User: A glutamate on one of the target's helices sits at the heart of this site. The target is a pyridoxamine 5'-phosphate oxidase family protein from Spirochaetales, and the binder is a nanobody.

Target sequence: MLPKIVLEAWEERQLPFVLTTVASDGVPNSIYVISSGLYEGTDIMIADNYFEKTKANIEGGGKASVLFITTDGRPFQVKGTLTYHDSGPVYTFMRKVTPERFPRRAAVLLHPTEVYSGSERLL

Starting nanobody: EVQLVESGGGLVQPGGSLRLSCVGSGRTFDNYRVGWYRQAPGQEPEFLARIGELGFTKYADSVKGRFTISRDLAKSTVYLQMDYLKPEDTAVYYCNAIFIADGEPAWGQGTQVTVSS

Predicted starting complex, target first:
């Protein structure tokens, strides 16, 4: 369960924000993300509209982080593990919250394990 | 695409109350950040309140304690309860909605609120 301060910050996130994934050889890949939501109040959902290297890293079961800043300038990093959903309830949620003009190929969930604001650990 | 219609404006005496409604069509509001703004003639638009996709609320200092934003997702409606109205609250009131995945706001046509004896 994400702390309330993190949930409140998520609603104030500036777009785009950054998703970083890691290849099996340890090489990071970072992309800017817009199409996102919070699945069941617990996991960060990101729509796979145009993923390439990021998709390969996810399929490898890699670790990831989301880095965002709030409209009033507070930084947050959410670290966790990713799952990839091209059907089922997470996919349906993604299709509901992502505009139809985007490909909406799949939904990615980040399952949080650590959360930071600057040097302060919040989860 | 959501279309927004504001209602509930009108003429009210100082100290009175009004409840504004912002009704969305085409989509439900559960994936939108919905806010209220107002603009008096010759002035810049002023942020009043918003409610996010998770239901957290935020208010401008100028209306905190007097205005309350709420929503009914089943009716695709966001409300602004305005209490203890003052003449300086006279303005056209607008709602907007930002689809969280898009960032581009949709705006309603506005509803006039006039606070006068």
């Amino acid at each position: 369960m994400l702390p309330k301060i993190v949930l409140e910050a998520w609603e104030e996130r500036q777009l785009p924000f950054v998703l970083t994934t890691v290849a099996s050889d340890g090489v990071p890949n970072s992309i800017y993300v817009i199409s996102s939501g919070l699945y069941e109040g617990t996991d960060i959902m990101i729509a796979d509209n145009y993923f390439e290297k990021t998709k390969a890293n996810i399929e490898g079961g890699g670790k990831a982080s989301v880095l965002f800043i709030t409209t009033d300038g507070r930084p947050f990093q959410v670290k966790g593990t990713l799952t990839y959903h091209d059907s089922g309830p997470v996919y349906t949620f993604m299709r509901k919250v992502t505009p139809e003009r985007f490909p909406r190929r799949a939904a990615v969930l980040l399952h949080p394990t650590e959360v930071y604001s600057g040097s302060e650990r919040l989860l | 695409e959501v279309q927004l219609v504001e209602s509930g404006g009108g003429l009210v005496q100082p100290g009175g109350s009004l409840r504004l409604s912002c009704v969305g069509s085409g989509r439900t509001f559960d994936n939108y950040r919905v806010g209220w703004y107002r603009q008096a003639p010759g002035q810049e638009p002023e942020f009043l309140a918003r409610i996010g996709e998770l239901g957290f609320t935020k208010y401008a200092d100028s209306v905190k304690g007097r205005f309350t934003i709420s929503r009914d997702l089943a009716k695709s409606t966001v409300y602004l309860q305005m209490d203890y109205l003052k003449p300086e609250d006279t303005a056209v009131y607008y709602c907007n909605a930002i689809f969280i995945a898009d960032g581009e706001p949709a705006w309603g046509q506005g509803t006039q609120v006039t606070v006068s004896s």

How does the nanobody meet that glutamate?

Reply: It is the target's E11, which CDR1 and CDR2 hydrogen-bond to, while CDR3 lies near V97 and P99. All structures and binding effects here are computed, not measured in a laboratory. Numbering runs sequentially along each chain. Mutations are always in the nanobody, and the residues they touch are the target's.

User: F56 in CDR2 rests against K4, L7, E8 and E11. Is the predicted effect of F56→R on affinity positive, negative, or null?

Reply: Strongly negative. The mutant cannot be placed on the target with confidence. Arginine might seem suited to the glutamates, but this helix face probably favors a flat, nonpolar ring against L7 and the neighboring side-chain stems.

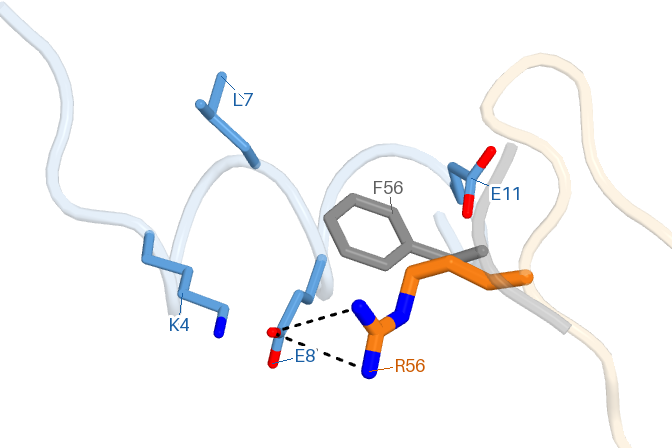
F56→R beside the target's K4, L7, E8 and E11, with the old side chain gray, the new one orange and target residues blue. Throughout, dashed lines are the polar contacts of just the one model drawn; the text goes by what most predictions agree on, which may be fewer bonds.

User: D30 in CDR1 pairs with K96. E53 in CDR2 pairs with R13 and makes a backbone hydrogen bond to E11. F99 in CDR3 covers V97, T98 and P99. Do D30→N, E53→V and F99→Y together weaken predicted binding?

Reply: Yes, severely, and no reliable pose emerges. Removing the acidic partners of K96 and R13 could explain it, though this mutant cannot separate the mutations.

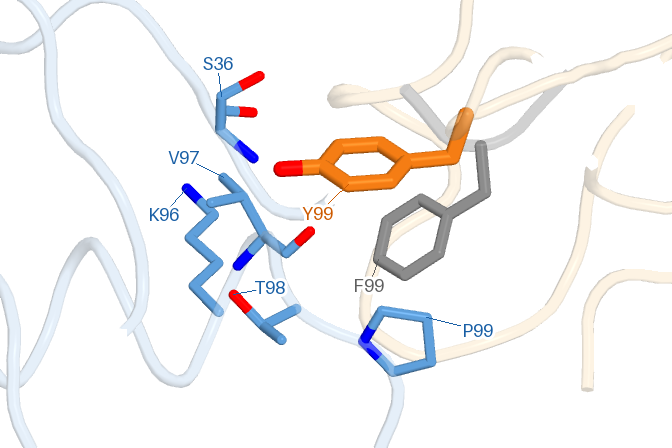
F99→Y, laid onto the earlier design's pose, near the target's K96, V97, T98 and P99.

User: T28 in CDR1 grazes K96, R50 in CDR2 forms a salt bridge with E12, and D102 in CDR3 touches P99 and pairs with R101. Hypothetically, would T28→D, R50→S and D102→S make binding worse or better?

Reply: Much worse, by prediction, with no trustworthy placement. Serine cannot maintain either salt bridge, which may contribute.

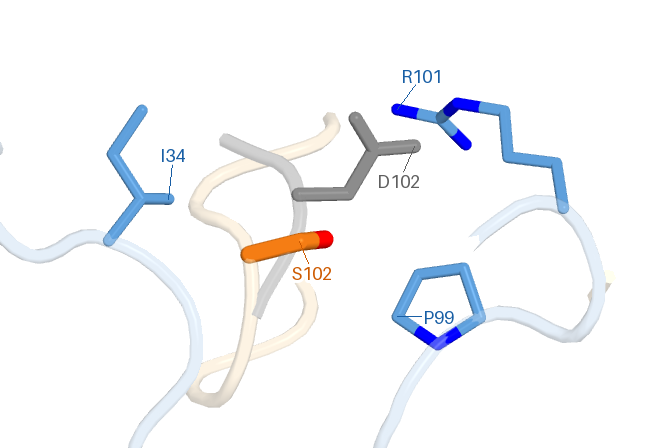
D102→S near the target's I34, P99 and R101.

User: I100 in CDR3 only brushes R13, L15, I34 and S36. True or false: I100→L strengthens predicted binding.

Reply: False; it gets weaker, and the pose becomes uncertain. Such light contacts do not explain why moving a side-chain branch matters.

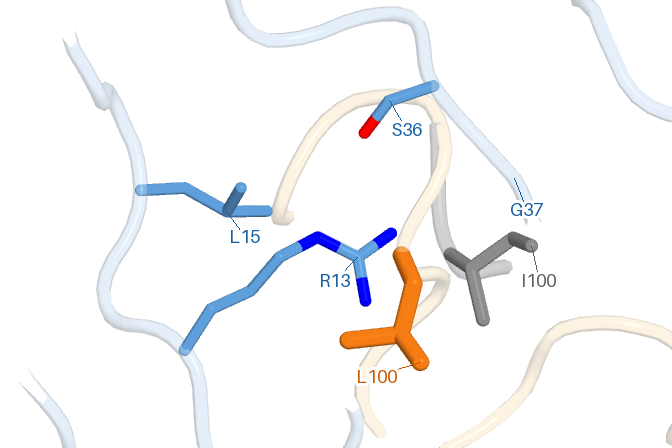
I100→L near the target's R13, L15, S36 and G37.

User: Does D102→Y alone, replacing the aspartate against P99 and R101, enhance modelled binding?

Reply: No, it is about unchanged, so the starting sequence remains the best design so far. Tyrosine lies against both residues without the salt bridge, suggesting that packing can stand in for the charge pair.

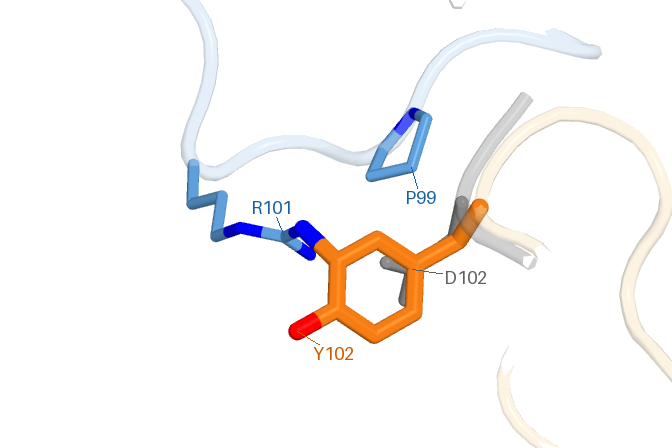
D102→Y beside the target's P99 and R101.

User: N31 in CDR1 leans on V97, and R50 pairs with E12. Is the expected effect of N31→D with R50→S positive, negative, or null?

Reply: Negative. D31 hardly reaches V97 and S50 has no lasting contact, although the nanobody's K58 picks up E12. A charge beside nonpolar V97 and the missing arginine are both plausible costs.

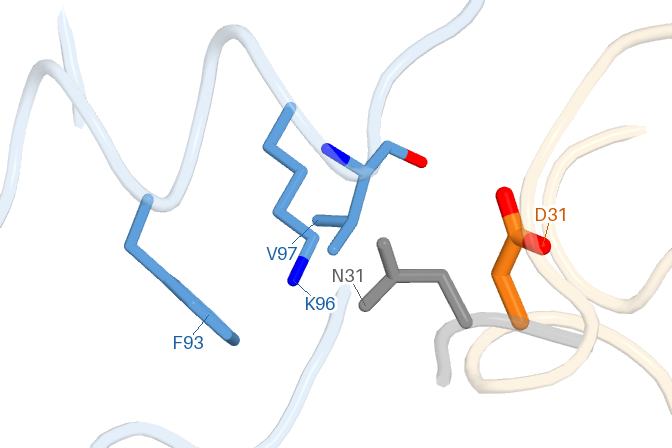
N31→D near the target's F93, K96 and V97.

User: F99 covers V97 through P99, while A101 in CDR3 skims that stretch and I34 through S36. Do F99→L and A101→S weaken predicted binding?

Reply: No, they strengthen it, and this becomes the best design so far. L99 keeps only V97, while S101 settles against S35 and S36. Elsewhere, the nanobody's D102 reaches I34, E53 presses on E11 and K58 pairs with E12. The smaller residue at 99 and the serine may together seat CDR3 closer to the target's strand.

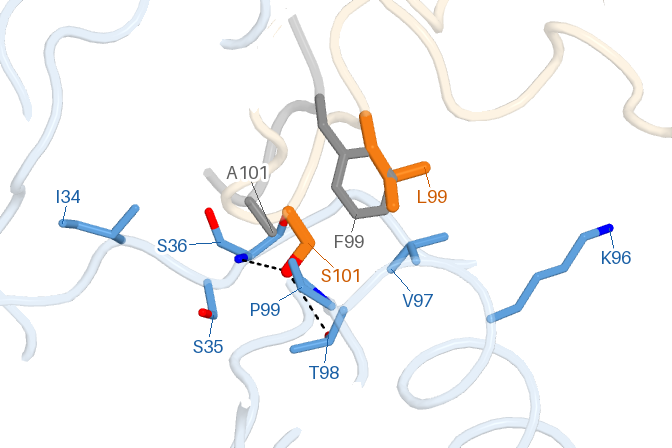
F99→L and A101→S among the target's I34 to S36 and K96 to P99.

User: In that design, E53 pairs with R13 and makes a backbone hydrogen bond to E11, but also crowds E11's like charge. Would E53→V make binding worse or better?

Reply: Far worse in the prediction, with no dependable pose. Valine removes the repulsion but also the salt bridge, and its branching close to the backbone may disturb the loop.

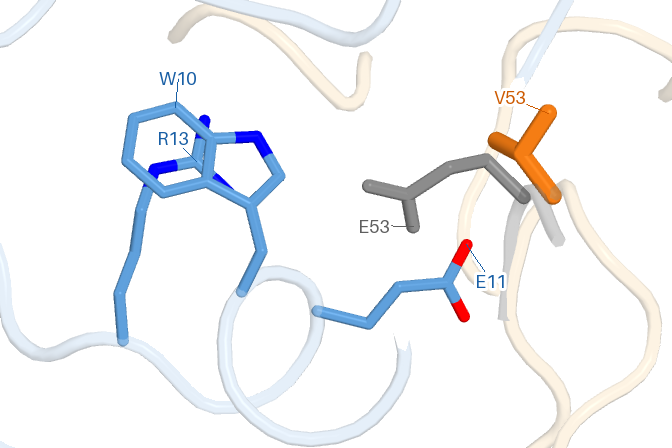
E53→V near the target's W10, E11 and R13.

User: N31 leans on V97, I100 now grazes R13, S36 and G37, and P105 in CDR3 has no stable contact. True or false: N31→Y, I100→Q and P105→T strengthen predicted binding.

Reply: True, it improves, and all are carried into the new best design so far. Y31 spreads over F93, K96 and V97. Q100 hydrogen-bonds to E11's backbone and, through its own backbone, to R13. T105 stays clear of the target.

Around them, the nanobody's S101 gains a backbone-to-backbone bond with S36, R33 pairs with E12, L54 trades L7 for G41, and E53 stops crowding E11. Aromatic packing and added hydrogen bonds probably both help, but no single mutation can take the credit.

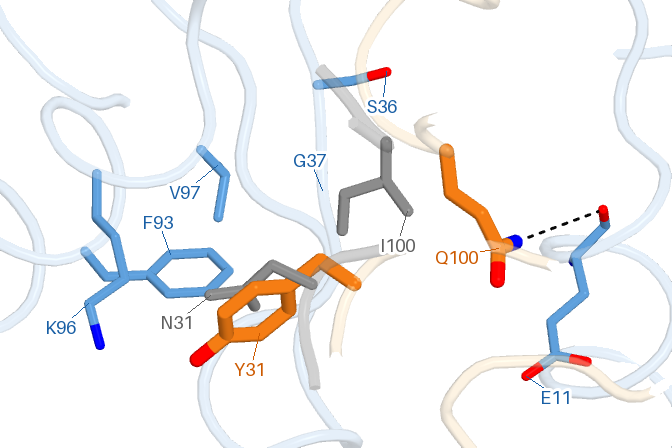
N31→Y and I100→Q with the target's E11, S36, F93, K96 and V97.

User: L54 in CDR2 nestles against E11, L38 and G41, with a backbone bond to E11. F56 still lies along K4, L7, E8 and E11. Does the L54→I, F56→Y mutant enhance computed binding?

Reply: No, it reduces it. I54 keeps the leucine's contacts, but Y56 holds only L7 and E8. The added hydroxyl may shift the ring, though isoleucine's shape could matter too.

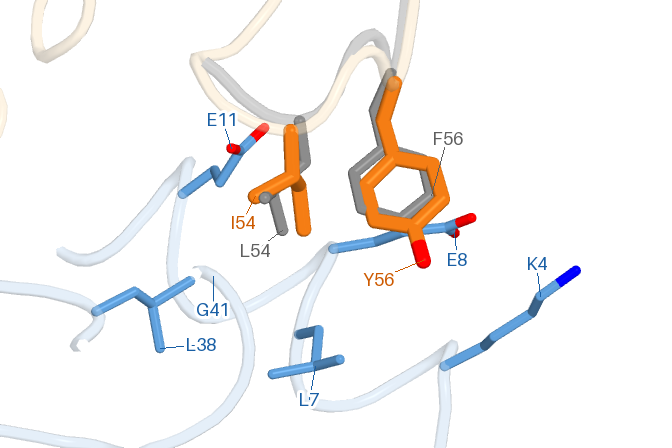
L54→I and F56→Y against the target's K4, L7, E8, E11, L38 and G41.

User: D102 touches P99 and pairs with R101. Is the predicted effect of D102→W positive, negative, or null?

Reply: Negative. Tryptophan reaches I34, P99, R101 and F102 but gives up the salt bridge. Tyrosine lost that bridge without evident cost in the starting design, so the greater bulk may be the problem.

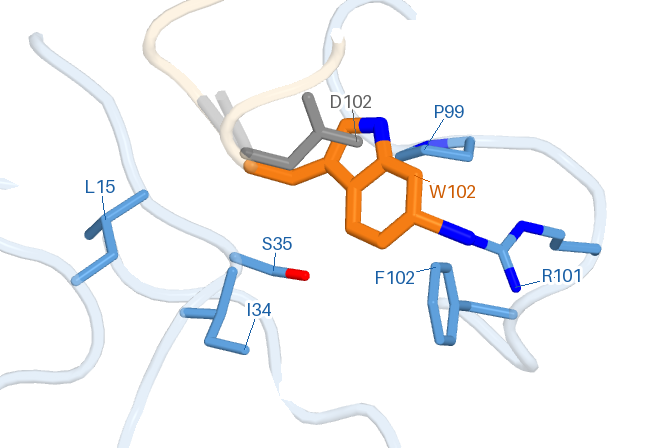
D102→W near the target's I34, P99, R101 and F102.

User: F56 lies along the K4 to E11 helix, and K58 now pairs with the target's D72. S101 bonds to the backbones of S36 and V97 and rests on V97. Do F56→Y, K58→N and S101→Q weaken predicted binding?

Reply: Yes, greatly, leaving no credible pose. Glutamine may be too long for the space between S36 and V97, but the altered ring and lost charge pair could also contribute.

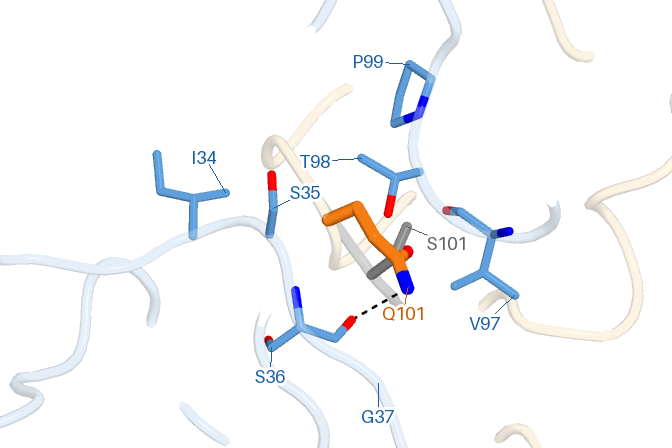
S101→Q between the target's I34 to G37 and V97 to P99.

User: Y31 covers F93, K96 and V97, S101 links S36 and V97, and E104 in CDR3 pairs with the target's R101. Would Y31→S, S101→N and E104→R make binding worse or better?

Reply: Much worse, according to the model, and the placement is unreliable. The mutant removes a ring, enlarges the serine and puts a positive charge near R101. Any of these could hurt.

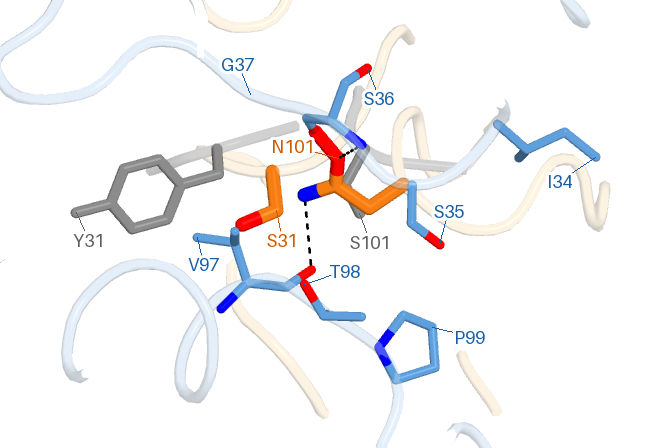
Y31→S and S101→N, with the target's I34 to G37 and V97 to P99.

User: Q100 hydrogen-bonds to E11's backbone and to R13. True or false: Q100→K strengthens predicted binding.

Reply: False; it weakens. Lysine lies against R13 and bonds to its backbone, but lets go of E11. The nanobody's R33 also loses its bond to E11, and S101 its bond to S36, although L54 regains L7. Glutamine's neutral amide seems to support a wider hydrogen-bond network.

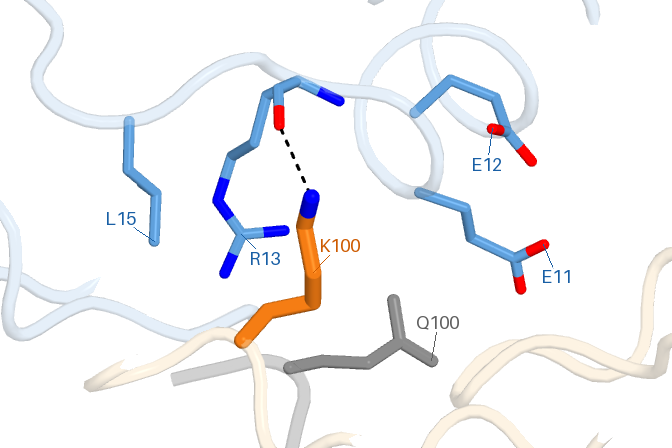
Q100→K near the target's E11, E12, R13 and L15.

User: R33 in CDR1 bonds to E11's backbone and pairs with E12. In CDR2, G52 just brushes E11, and E53 has a backbone bond to it. Does the R33→H, G52→K, E53→D mutant enhance predicted binding?

Reply: No, it sharply reduces it, and no convincing pose is found. Histidine lacks arginine's reach and dependable charge, and there may be no room for lysine where glycine sat.

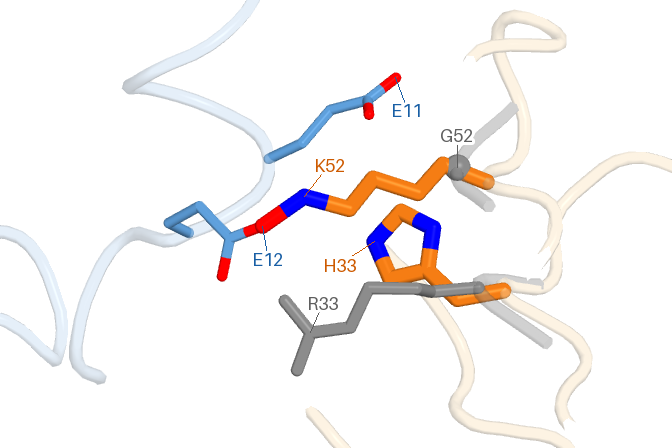
R33→H and G52→K beside the target's E11 and E12.

User: L54 fits against E11, L38 and G41. Is the computed effect of L54→H positive, negative, or null?

Reply: Negative. Histidine keeps the backbone bond to E11 and touches G41, but no longer packs against E11 or L38. The neighboring E53 also loses its bond to E11. A polar ring probably fills this greasy spot less well than leucine.

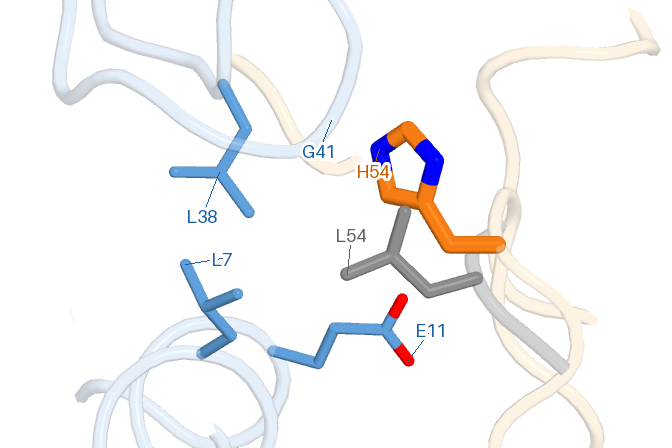
L54→H near the target's L7, E11, L38 and G41.

User: Y31 sits on F93, K96 and V97, and E53 bonds to E11 through its backbone. Do Y31→N and E53→F weaken predicted binding?

Reply: Yes, they do. F53 keeps that bond and adds packing on E11 and L38, but N31 reaches only V97, and the nanobody's Q100 loses its bond to E11. The new packing apparently fails to offset those losses.

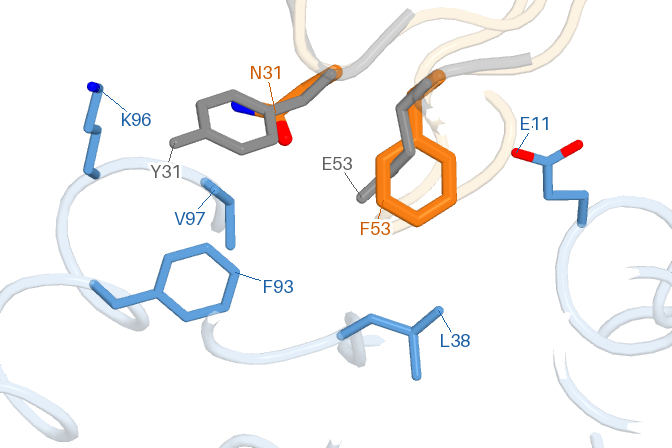
Y31→N and E53→F with the target's E11, L38, F93, K96 and V97.

User: Would E53→F with Q100→I, replacing the glutamine that bonds to E11 and R13, make binding worse or better?

Reply: The prediction is worse. F53 retains its backbone bond and touches L38, and the nanobody's R27 gains a bond to K96's backbone. I100 keeps the backbone bond to R13 but has no amide to offer E11. That may be the cost, though phenylalanine at 53 could share the blame.

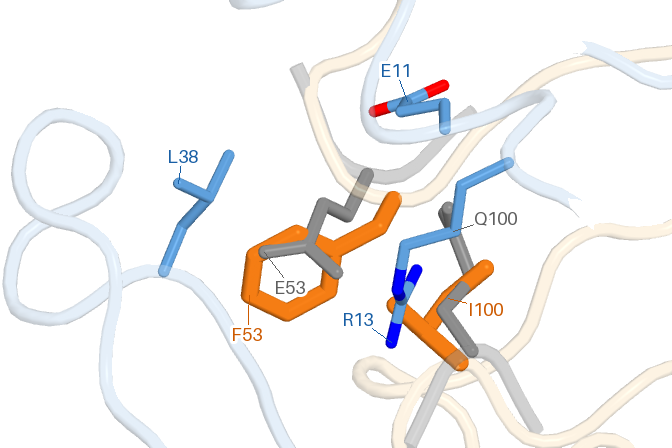
E53→F and Q100→I near the target's E11, R13 and L38.

User: D102 still touches P99 and pairs with R101. True or false: D102→V strengthens predicted binding.

Reply: True, it improves, and the mutation is kept. Valine gives up the salt bridge and tucks against I34, S35 and P99. Since tyrosine makes little difference and tryptophan does worse, a compact nonpolar side chain seems to fit here better than a large ring.

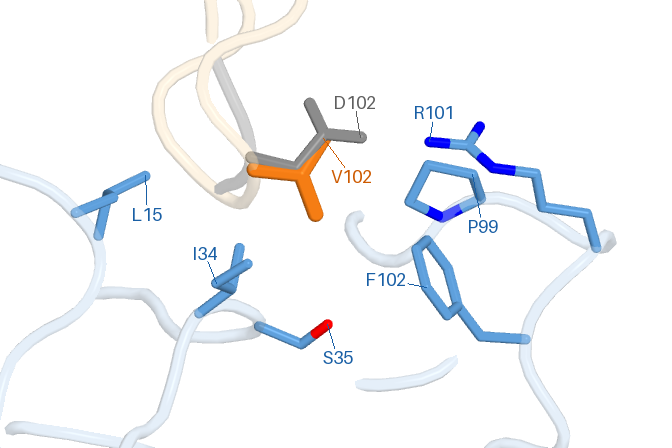
D102→V near the target's I34, S35, P99 and R101.

User: Which design comes out best overall, and what does this target want?

Reply: That last mutant, carrying N31→Y, F99→L, I100→Q, A101→S, D102→V and P105→T. It has a confidently modelled interface and is predicted to bind far better than the start.

Final nanobody: EVQLVESGGGLVQPGGSLRLSCVGSGRTFDYYRVGWYRQAPGQEPEFLARIGELGFTKYADSVKGRFTISRDLAKSTVYLQMDYLKPEDTAVYYCNAILQSVGETAWGQGTQVTVSS

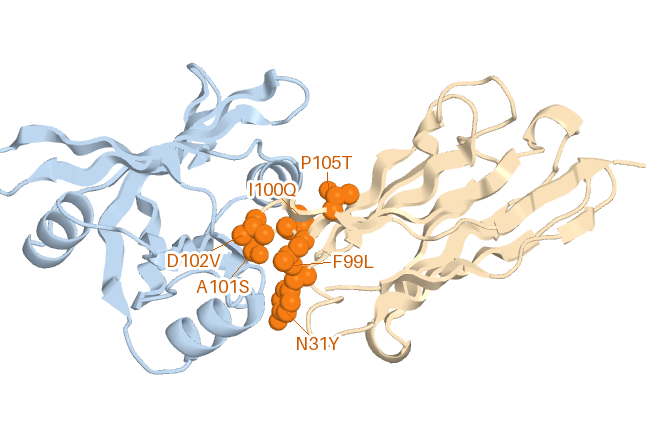
The whole final complex, with the target pale blue, the nanobody pale orange and side chains that differ from the start as orange spheres.

The predictions favor surrounding the target's E11 with hydrogen bonds from the nanobody's R33, E53, L54 and Q100, while R33 and R50 pair with the target's E12. They favor phenylalanine at 56 along the helix, leucine at 54 against L38, and a neutral amide at 100. Across the site, they favor tyrosine at 31 over F93, K96 and V97, leucine at 99, a small serine at 101 between S36 and V97, and compact valine at 102 against I34 and P99, with E104 pairing with the target's R101. The preferences at 31, 33, 50, 99, 101 and 104 are less certain, since those positions only change alongside others.

The predictions argue against arginine at 56, histidine at 54, valine at 53, lysine or leucine at 100, tryptophan at 102 and, more tentatively, anything larger than serine at 101. Fit appears to count for more than the amount of surface a side chain touches.